Q: The target is the foldase protein PrsA from the Parcubacteria group: MQKFNFMDKKIGIAVAVIAIAGLGYYYRGLFAAASVNGDFISRLSVIRELEKRSGKATLEGLVIESLILGEFRKRGVSVPSGEIDAEIKTLEERMAATGDNLDNLLARDGSTREDLRKQISIQKGVESILAEKLAVSDAELEEYIKAQKITFPKEGASESREQVRNQLRGQKFNNEASAWLESLKSNSSIKYFTWYGN

The starting minibinder is: SLEEKFKKADEKVEELVEEYGDIFNEDDKELIERVKLGARIAYASAGNQNMFFFLLYFKMRRKGLSPEKFNKLIKLFNQGLLVIIQ

Predicted starting complex, target first:
């Protein structure tokens, strides 16, 4: 073995060791989440703790979401991005009128605008599926106004009346969506491959 | 004014929370504040009202909010909203 060739192997090994150490340092956030007085908290420990606390509930939410999206595909339901954009704009305007900011609210909840867009898409898709059940007739509205003893201002009574119609439509949505979601779950084949210790 | 209606709606919500007795505790204060905010955002828009339903519904499923609290939060929301409309 030549002395020069032996030195080339040692240099190659040293370069590889430095590269491996550099990758480990560069990606340290994948393995270690934090250090407390020199004691490391692994990222795996954080993930396992989250799964222990919230895994079952999170999975149920994902199952329900999958059932909804599957029903949208089956029925050919699609919500145009323009409708989602319009809903976000309305939400931002209403929040600004109350002194609030949408991005601050989302950040406080650990949510993104992408999460919000998905939620609006689900909401509007379910509205379109339930549309016939959500209609509020004039007779139905009058009965509701009497039952709730709703009074209107002298100015803008027609606008306030339509706002009450929207509120009643919202209550009908609550009832119909709850029933529809339970029916969808009951009529579906759901198989669990992971058990969360209940 | 709209600000006065918002204040009246907040007062109605707090009145109803007290009438419900001990259903809500100190840990629920943030949810009640979200109900107040939700009503302010949702007036005159059925779409915003339906979004509030899904926000609470998924919170019930993911965070262990009891069905009793869920139903009462929906009722607080609707009563607060009716005050803003009137």
């Amino acid at each position: 073995m030549q002395k020069f060739n032996f030195m080339d192997k040692k240099i190659g090994i040293a370069v590889a060791v430095i590269a491996i150490a550099g990758l480990g340092y560069y990606y340290r956030g994948l393995f270690a989440a934090a250090s407390v007085n020199g004691d490391f908290i692994s990222r795996l420990s954080v993930i396992r703790e989250l799964e222990k606390r919230s895994g079952k509930a999170t999975l149920e939410g994902l199952v329900i979401e999958s059932l909804i999206l599957g029903e949208f595909r089956k029925r050919g339901v699609s919500v145009p991005s323009g409708e989602i954009d319009a809903e976000i704009k309305t939400l931002e305007e209403r929040m600004a009128a109350t002194g609030d900011n949408l991005d601050n609210l989302l950040a406080r909840d650990g949510s993104t605008r992408e999460d919000l867009r998905k939620q609006i898409s689900i909401q509007k898709g379910v509205e379109s599926i339930l549309a016939e059940k959500l209609a509020v007739s004039d007779a139905e509205l009058e009965e509701y106004i009497k039952a709730q003893k709703i009074t209107f201002p002298k100015e803008g009574a027609s606008e306030s009346r339509e706002q009450v119609r929207n509120q009643l439509r919202g209550q009908k949505f609550n009832n119909e969506a709850s029933a529809w979601l339970e029916s969808l779950k009951s009529n579906s084949s759901i198989k669990y491959f992971t058990w969360y210790g209940n | 004014s709209l600000e006065e209606k918002f204040k009246k709606a907040d007062e109605k919500v707090e009145e109803l929370v007290e009438e419900y007795g001990d259903i809500f505790n100190e840990d629920d204060k943030e949810l009640i504040e979200r109900v107040k905010l939700g009503a302010r955002i949702a007036y005159a828009s059925a779409g915003n009202q339906n979004m509030f339903f899904f926000l609470l519904y998924f919170k019930m499923r993911r965070k262990g909010l009891s069905p009793e609290k869920f139903n009462k939060l929906i009722k607080l929301f609707n009563q607060g909203l009716l005050v803003i409309i009137q």

A: None of these binders has been made or tested; all structures and binding effects are predictions.

Q: In binder helix 3, Asn48 grazes the target's Glu87, Leu91 and Arg94, and Met51 rests on Leu91. In helix 4, Leu82 meets target Ile150 and Gln167. Do Asn48Lys, Met51Phe and Leu82Trp together impair binding?

A: Yes, predicted binding is badly impaired, so the start remains the parent. Lys48 has no steady partner, Phe51 touches target Leu91 and Leu105, and Trp82 keeps only Ile150. Binder Phe53 also leaves target Asn174 and Ala177. The larger side chains may unsettle helix 3, though no single mutation can be blamed.

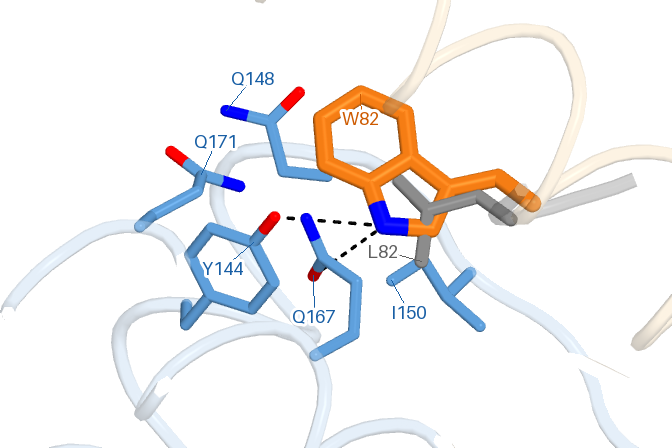
Leu82Trp near target Ile150 and Gln167, with the old side chain gray, the new one orange and target residues blue. The close-ups each come from a single predicted structure, whose polar contacts are dashed; some don't hold up in repeat predictions, and the text doesn't count them.

Q: Is binding lost with Met51Leu alone, replacing the methionine that lies against target Leu91?

A: No, the prediction is a gain, and this variant becomes the parent. Leu51 settles against target Gln119, Ile120 and Gln123, while the backbone of binder Ile41 gains a hydrogen bond to target Arg94. A compact, branched hydrophobic side chain probably fits this patch better than flexible methionine.

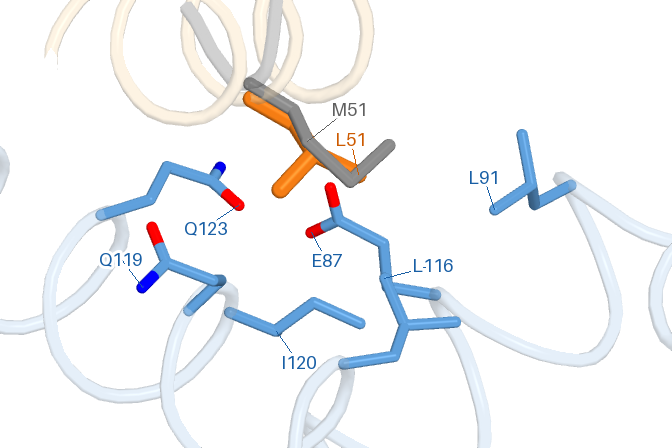
Met51Leu among target Leu91, Gln119, Ile120 and Gln123.

Q: True or false: Leu51Arg, at that same patch around target Ile120, makes this a weaker binder.

A: True, it is predicted to become far weaker, so Leu51 stays. Arg51 forms a salt bridge with target Glu87 and a hydrogen bond with Gln123, but binder Ile41 loses target Arg94. The new polar bonds probably cannot repay the cost of confining a long, charged side chain here.

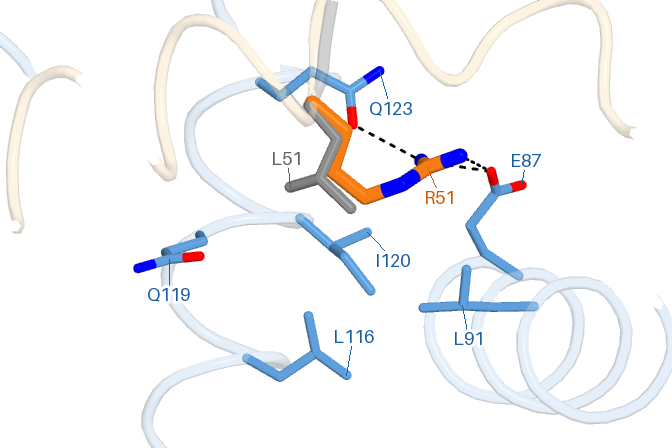
Leu51Arg with target Glu87, Ile120 and Gln123.

Q: In helix 3, Ala46 touches target Asn166, and Arg61 pairs with target Glu182 close to the like-charged Lys185. Gln79 in helix 4 skims target Gln148. True or false: Ala46Gly, Arg61Ala and Gln79Ala strengthen binding.

A: False; modelled binding gets weaker, and the parent stands. The Gly46 backbone bonds to target Asn166, Ala61 makes only glancing contacts, and Ala79 makes no steady ones. Binder Gly47 loses its backbone bond to target Gln123. An extra glycine may loosen the helix, but the effects cannot be separated.

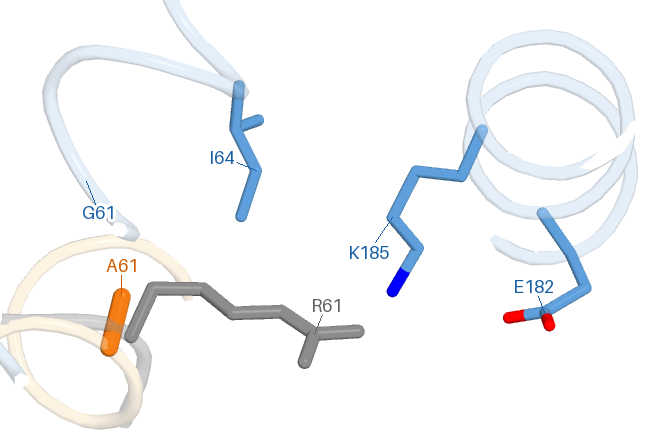
Arg61Ala near target Ile64, Glu182 and Lys185.

Q: The binder's loop residue Ala44 brushes target Arg94, Gln163 and Asn166. In helix 3, Phe54 nestles among target Ile122, Gln123, Val126, Phe173 and Leu181, and Tyr57 meets Ile64 and Leu181. Would Ala44Leu, Phe54Tyr and Tyr57Arg make binding worse or better?

A: Worse, by prediction, so none is kept. The binder shifts, with hydrogen bonds from Tyr54 to target Glu87, Arg57 to Asn174, and the Leu44 backbone to Arg94. Added polarity plausibly suits the hydrophobic surface poorly, since both helix positions leave it.

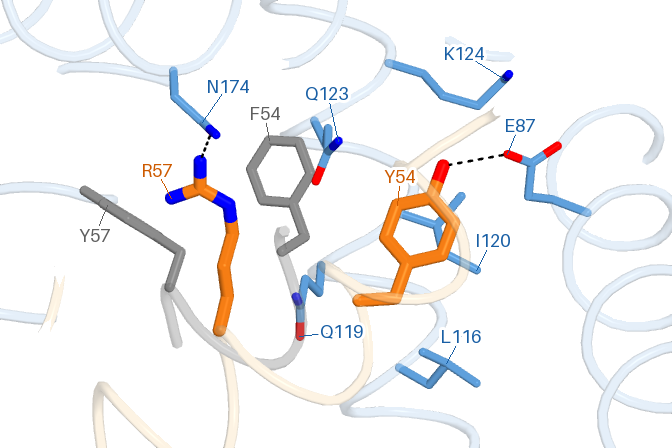
Phe54Tyr and Tyr57Arg near target Glu87, Gln119 and Asn174, with the old binder laid onto the new pose.

Q: In helix 2, Arg34 touches target Leu105 and forms a salt bridge with Asp109, while Tyr43 meets target Gln163. Would Arg34Phe and Tyr43Pro, plus Ala46Ser beside target Asn166, likely compromise the binder's hold?

A: Unlikely; the predicted hold stays about the same, and the parent is retained. Phe34 has no stable contact, and Pro43 and Ser46 only skim the surface. New bonds from binder Lys59 to target Asp109 and from the binder's Arg40 backbone to target Arg94 may compensate.

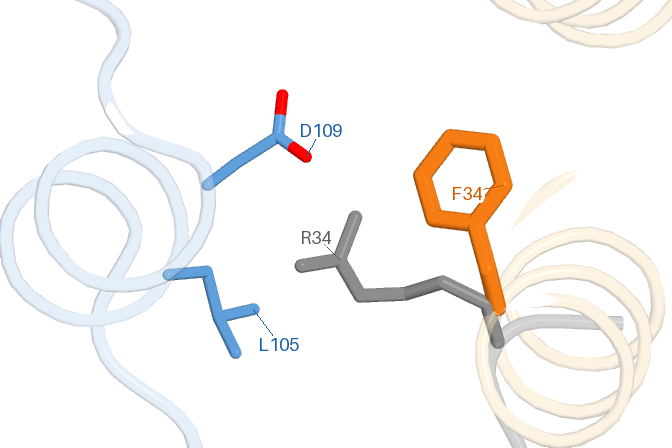
Arg34Phe with target Leu105 and Asp109.

Q: Ile41 in helix 2 lies against target Arg94 and Met95. In helix 3, Phe53 covers target Phe173, Asn174 and Ala177, and Arg62 pairs with target Glu65. Do Ile41Met, Phe53Tyr and Arg62Tyr impair binding?

A: Yes, computed binding suffers greatly, and the parent stays. In a shifted pose, Met41 keeps only target Met95, Tyr62 has no steady partner, and Tyr53 hydrogen-bonds to target Glu87. The added hydroxyl may disfavor the site Phe53 occupies, although any of these mutations could contribute.

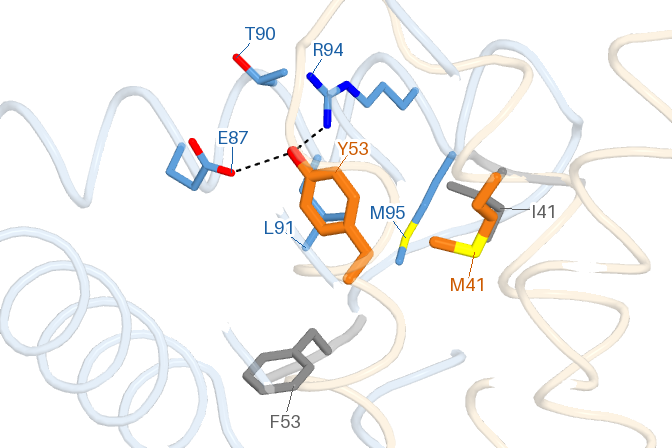
Phe53Tyr and Ile41Met near target Glu87, Arg94 and Met95, with the old binder laid onto the new pose.

Q: Gly47 in helix 3 bonds through its backbone to target Gln123. Is binding lost with Gly47Lys?

A: Yes, predicted binding declines sharply, so the mutation is dropped. Lys47 loses that bond and finds no lasting replacement, and binder Ile41 parts from target Arg94. A long side chain probably lacks room where the helix approaches the target so closely.

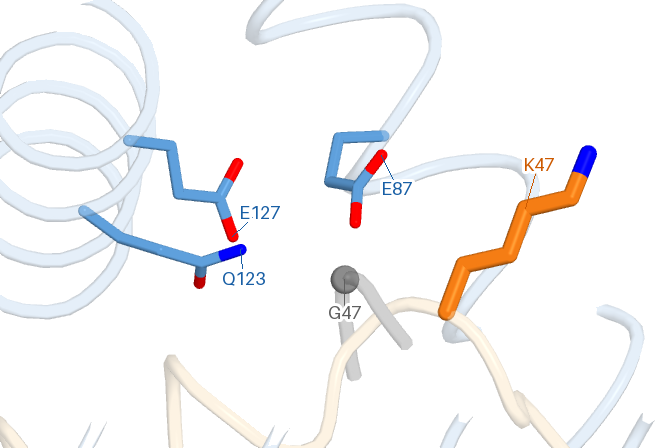
Gly47Lys with target Glu87, Gln123 and Glu127.

Q: In the parent, Ala44 lightly touches the target around Arg94, Tyr57 meets target Ile64 and Leu181, and Leu82 meets Tyr144 and Gln167. True or false: Ala44Gly, Tyr57Glu and Leu82Ile make a weaker binder.

A: True, it is expected to be weaker, leaving the parent in place. Gly44 remains marginal, Glu57 hydrogen-bonds to target Ser178, and Ile82 moves to Ile150. Binder Phe53 and Phe58 lose target Ala177 and Ile122, respectively. Reduced hydrophobic contact is a plausible cause, and both variants with a charge at position 57 fare worse, though neither isolates it.

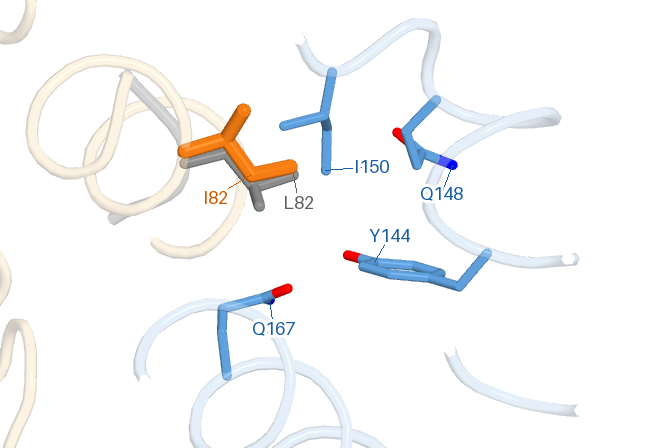
Leu82Ile among target Tyr144, Ile150 and Gln167.

Q: Binder Leu51 sits by target Ile120, and Phe58, also in helix 3, contacts target Ile64, Glu65, Gln119 and Ile122. Asn78 in helix 4 hydrogen-bonds to target Gln167. True or false: Leu51Thr, Phe58His and Asn78Asp strengthen binding.

A: False; predicted binding gets much weaker, and none carries forward. The pose changes, Thr51 bonds to target Glu87, Asp78 bonds to Gln167 and Gln171, and His58 retains only Gln119. Extra hydrogen bonds seem a poor exchange for the nonpolar face of helix 3.

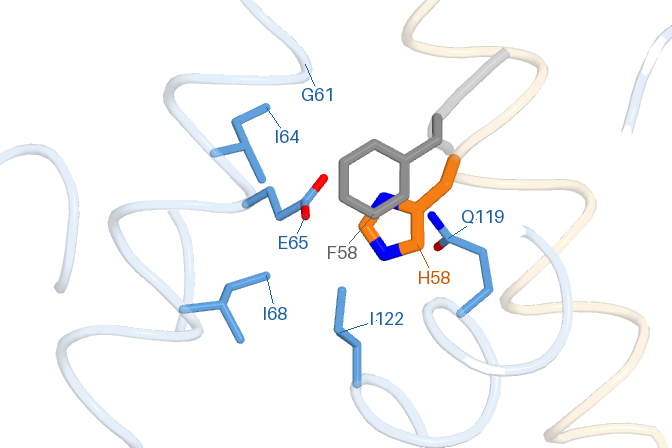
Phe58His with target Ile64, Glu65, Gln119 and Ile122.

Q: Would Phe58His by itself, changing the ring that meets target Ile64 and Ile122, make binding worse or better?

A: Far worse in the prediction, so Phe58 stays. The binder shifts again, and His58 merely grazes target Asp109. This mutation is enough for a large loss, probably because the smaller, more polar ring cannot replace phenylalanine against the isoleucines.

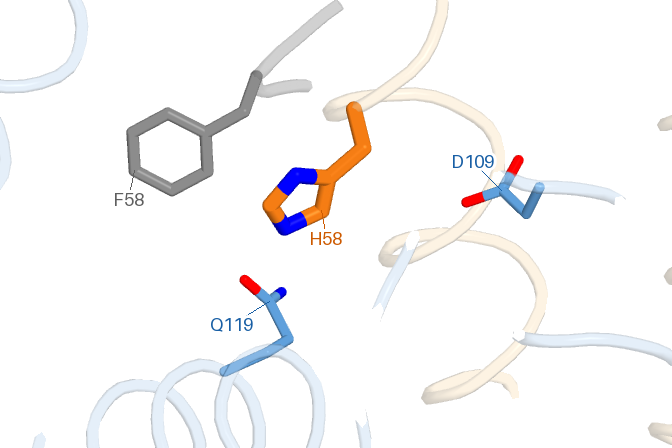
Phe58His near target Asp109 and Gln119, with the old binder laid onto the new pose.

Q: Gln49 in helix 3 makes faint contact with target Asn166, Gln167 and Gly170. Would Gln49Asn likely compromise the hold?

A: Yes, the modelled hold weakens, and the parent keeps Gln49. Asn49 rests on target Gly170, binder Ala46 loses target Asn166, and target Arg94 passes from binder Ile41 to Ala44. These rearrangements do not clearly explain the decline.

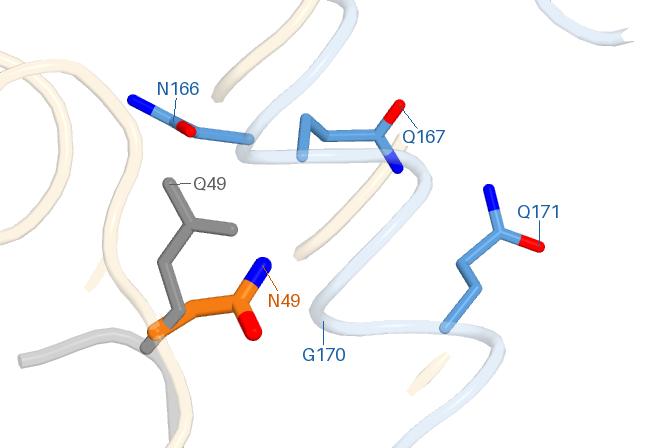
Gln49Asn beside target Asn166, Gln167 and Gly170.

Q: Ser45 in the binder's loop just reaches target Arg94, while Arg61 and Arg62 form salt bridges with target Glu182 and Glu65. Do Ser45Pro, Arg61Gln and Arg62Asn impair binding?

A: Yes, severely according to the prediction, so the parent is unchanged. Pro45 has no steady contact, Gln61 and Asn62 only brush the target helix around Gly61, and binder Asn78 loses its bond to target Gln167. Proline may strain the loop, and the arginines' contacts go without firm replacements, but each mutation's share is unknown.

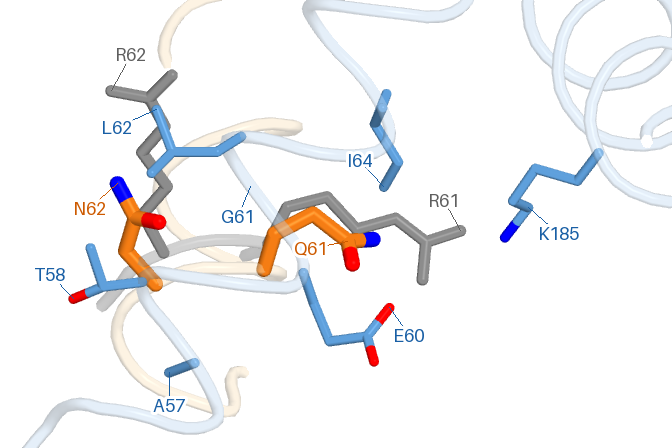
Arg61Gln and Arg62Asn near target Ala57, Glu60, Gly61 and Ile64.

Q: Along helix 3, Gly47 has its backbone bond to target Gln123, Asn48 skims target Glu87, Thr90 and Arg94, and Arg61 pairs with target Glu182 near Lys185. Is binding lost with Gly47Ser, Asn48Leu and Arg61Val?

A: No, predicted binding improves, and this variant becomes the parent. Ser47 keeps the backbone bond and adds hydrogen bonds to target Glu87, Gln123 and Lys124. Leu48 lies against target Glu87 and Leu91, and Val61 against Glu60 and Ile64. Serine may fit where lysine cannot, while new packing and less repulsion from Lys185 may outweigh the lost salt bridge. The credit belongs to the set.

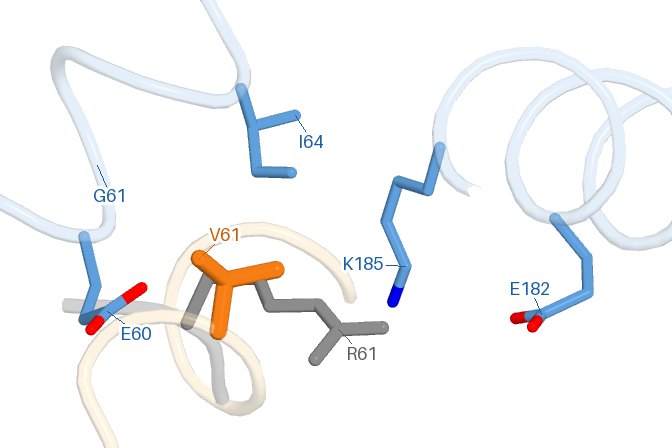
Arg61Val with target Glu60, Ile64, Glu182 and Lys185.

Q: Glu30 in helix 2 forms a salt bridge with target Arg108. True or false: Glu30Lys makes the binder weaker.

A: False; its computed binding barely shifts, and Glu30 is retained. Lys30 only grazes target Arg108 and Asp109, while binder Leu37 and Ala46 pick up target Leu105 and Asn166. The bridge may be worth little, or those contacts may offset its loss.

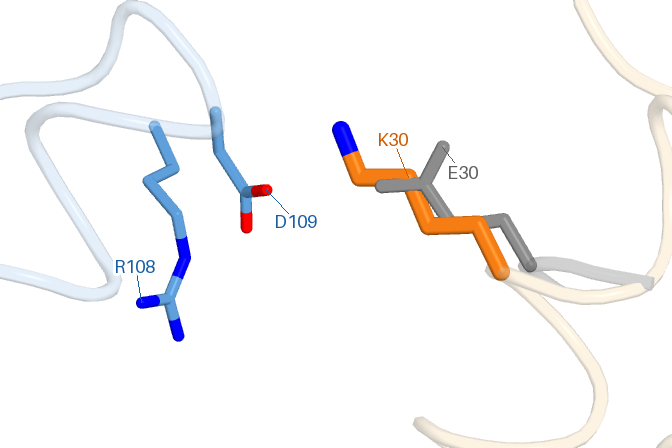
Glu30Lys with target Arg108 and Asp109.

Q: Which design is best overall?

A: The one carrying Gly47Ser, Asn48Leu, Met51Leu and Arg61Val. It is predicted to bind far better than the start, with a confidently modelled interface.

Its sequence is: SLEEKFKKADEKVEELVEEYGDIFNEDDKELIERVKLGARIAYASASLQNLFFFLLYFKMVRKGLSPEKFNKLIKLFNQGLLVIIQ

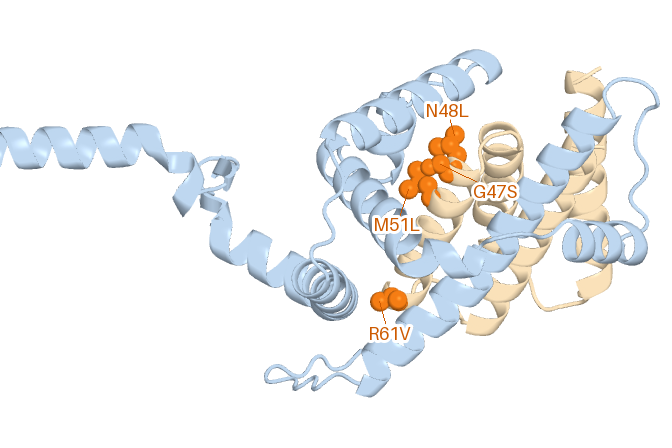
The final complex, with the target pale blue, the binder pale orange and side chains that differ from the start as orange spheres.

Q: What does this target want from a binder?

A: The predictions favor a hydrophobic face on helix 3: Leu51 against target Ile120, Phe53 and Phe54 around target Phe173, Tyr57 on target Leu181, and Phe58 among target Ile64, Ile68 and Ile122. As a group, they also favor a small hydrogen-bonding residue at binder position 47 and aliphatic ones at 48 and 61. Binder Asn50 bonds to target Glu127, Ile41 holds target Arg94 and Met95, and helix 4 gathers around target Gln167.

The salt bridges from binder positions 30 and 34 appear replaceable. The predictions argue against lysine at 47, asparagine at 49, arginine at 51 and histidine at 58, and more broadly against making the leucine and aromatic core of helix 3 more polar, even when new hydrogen bonds result.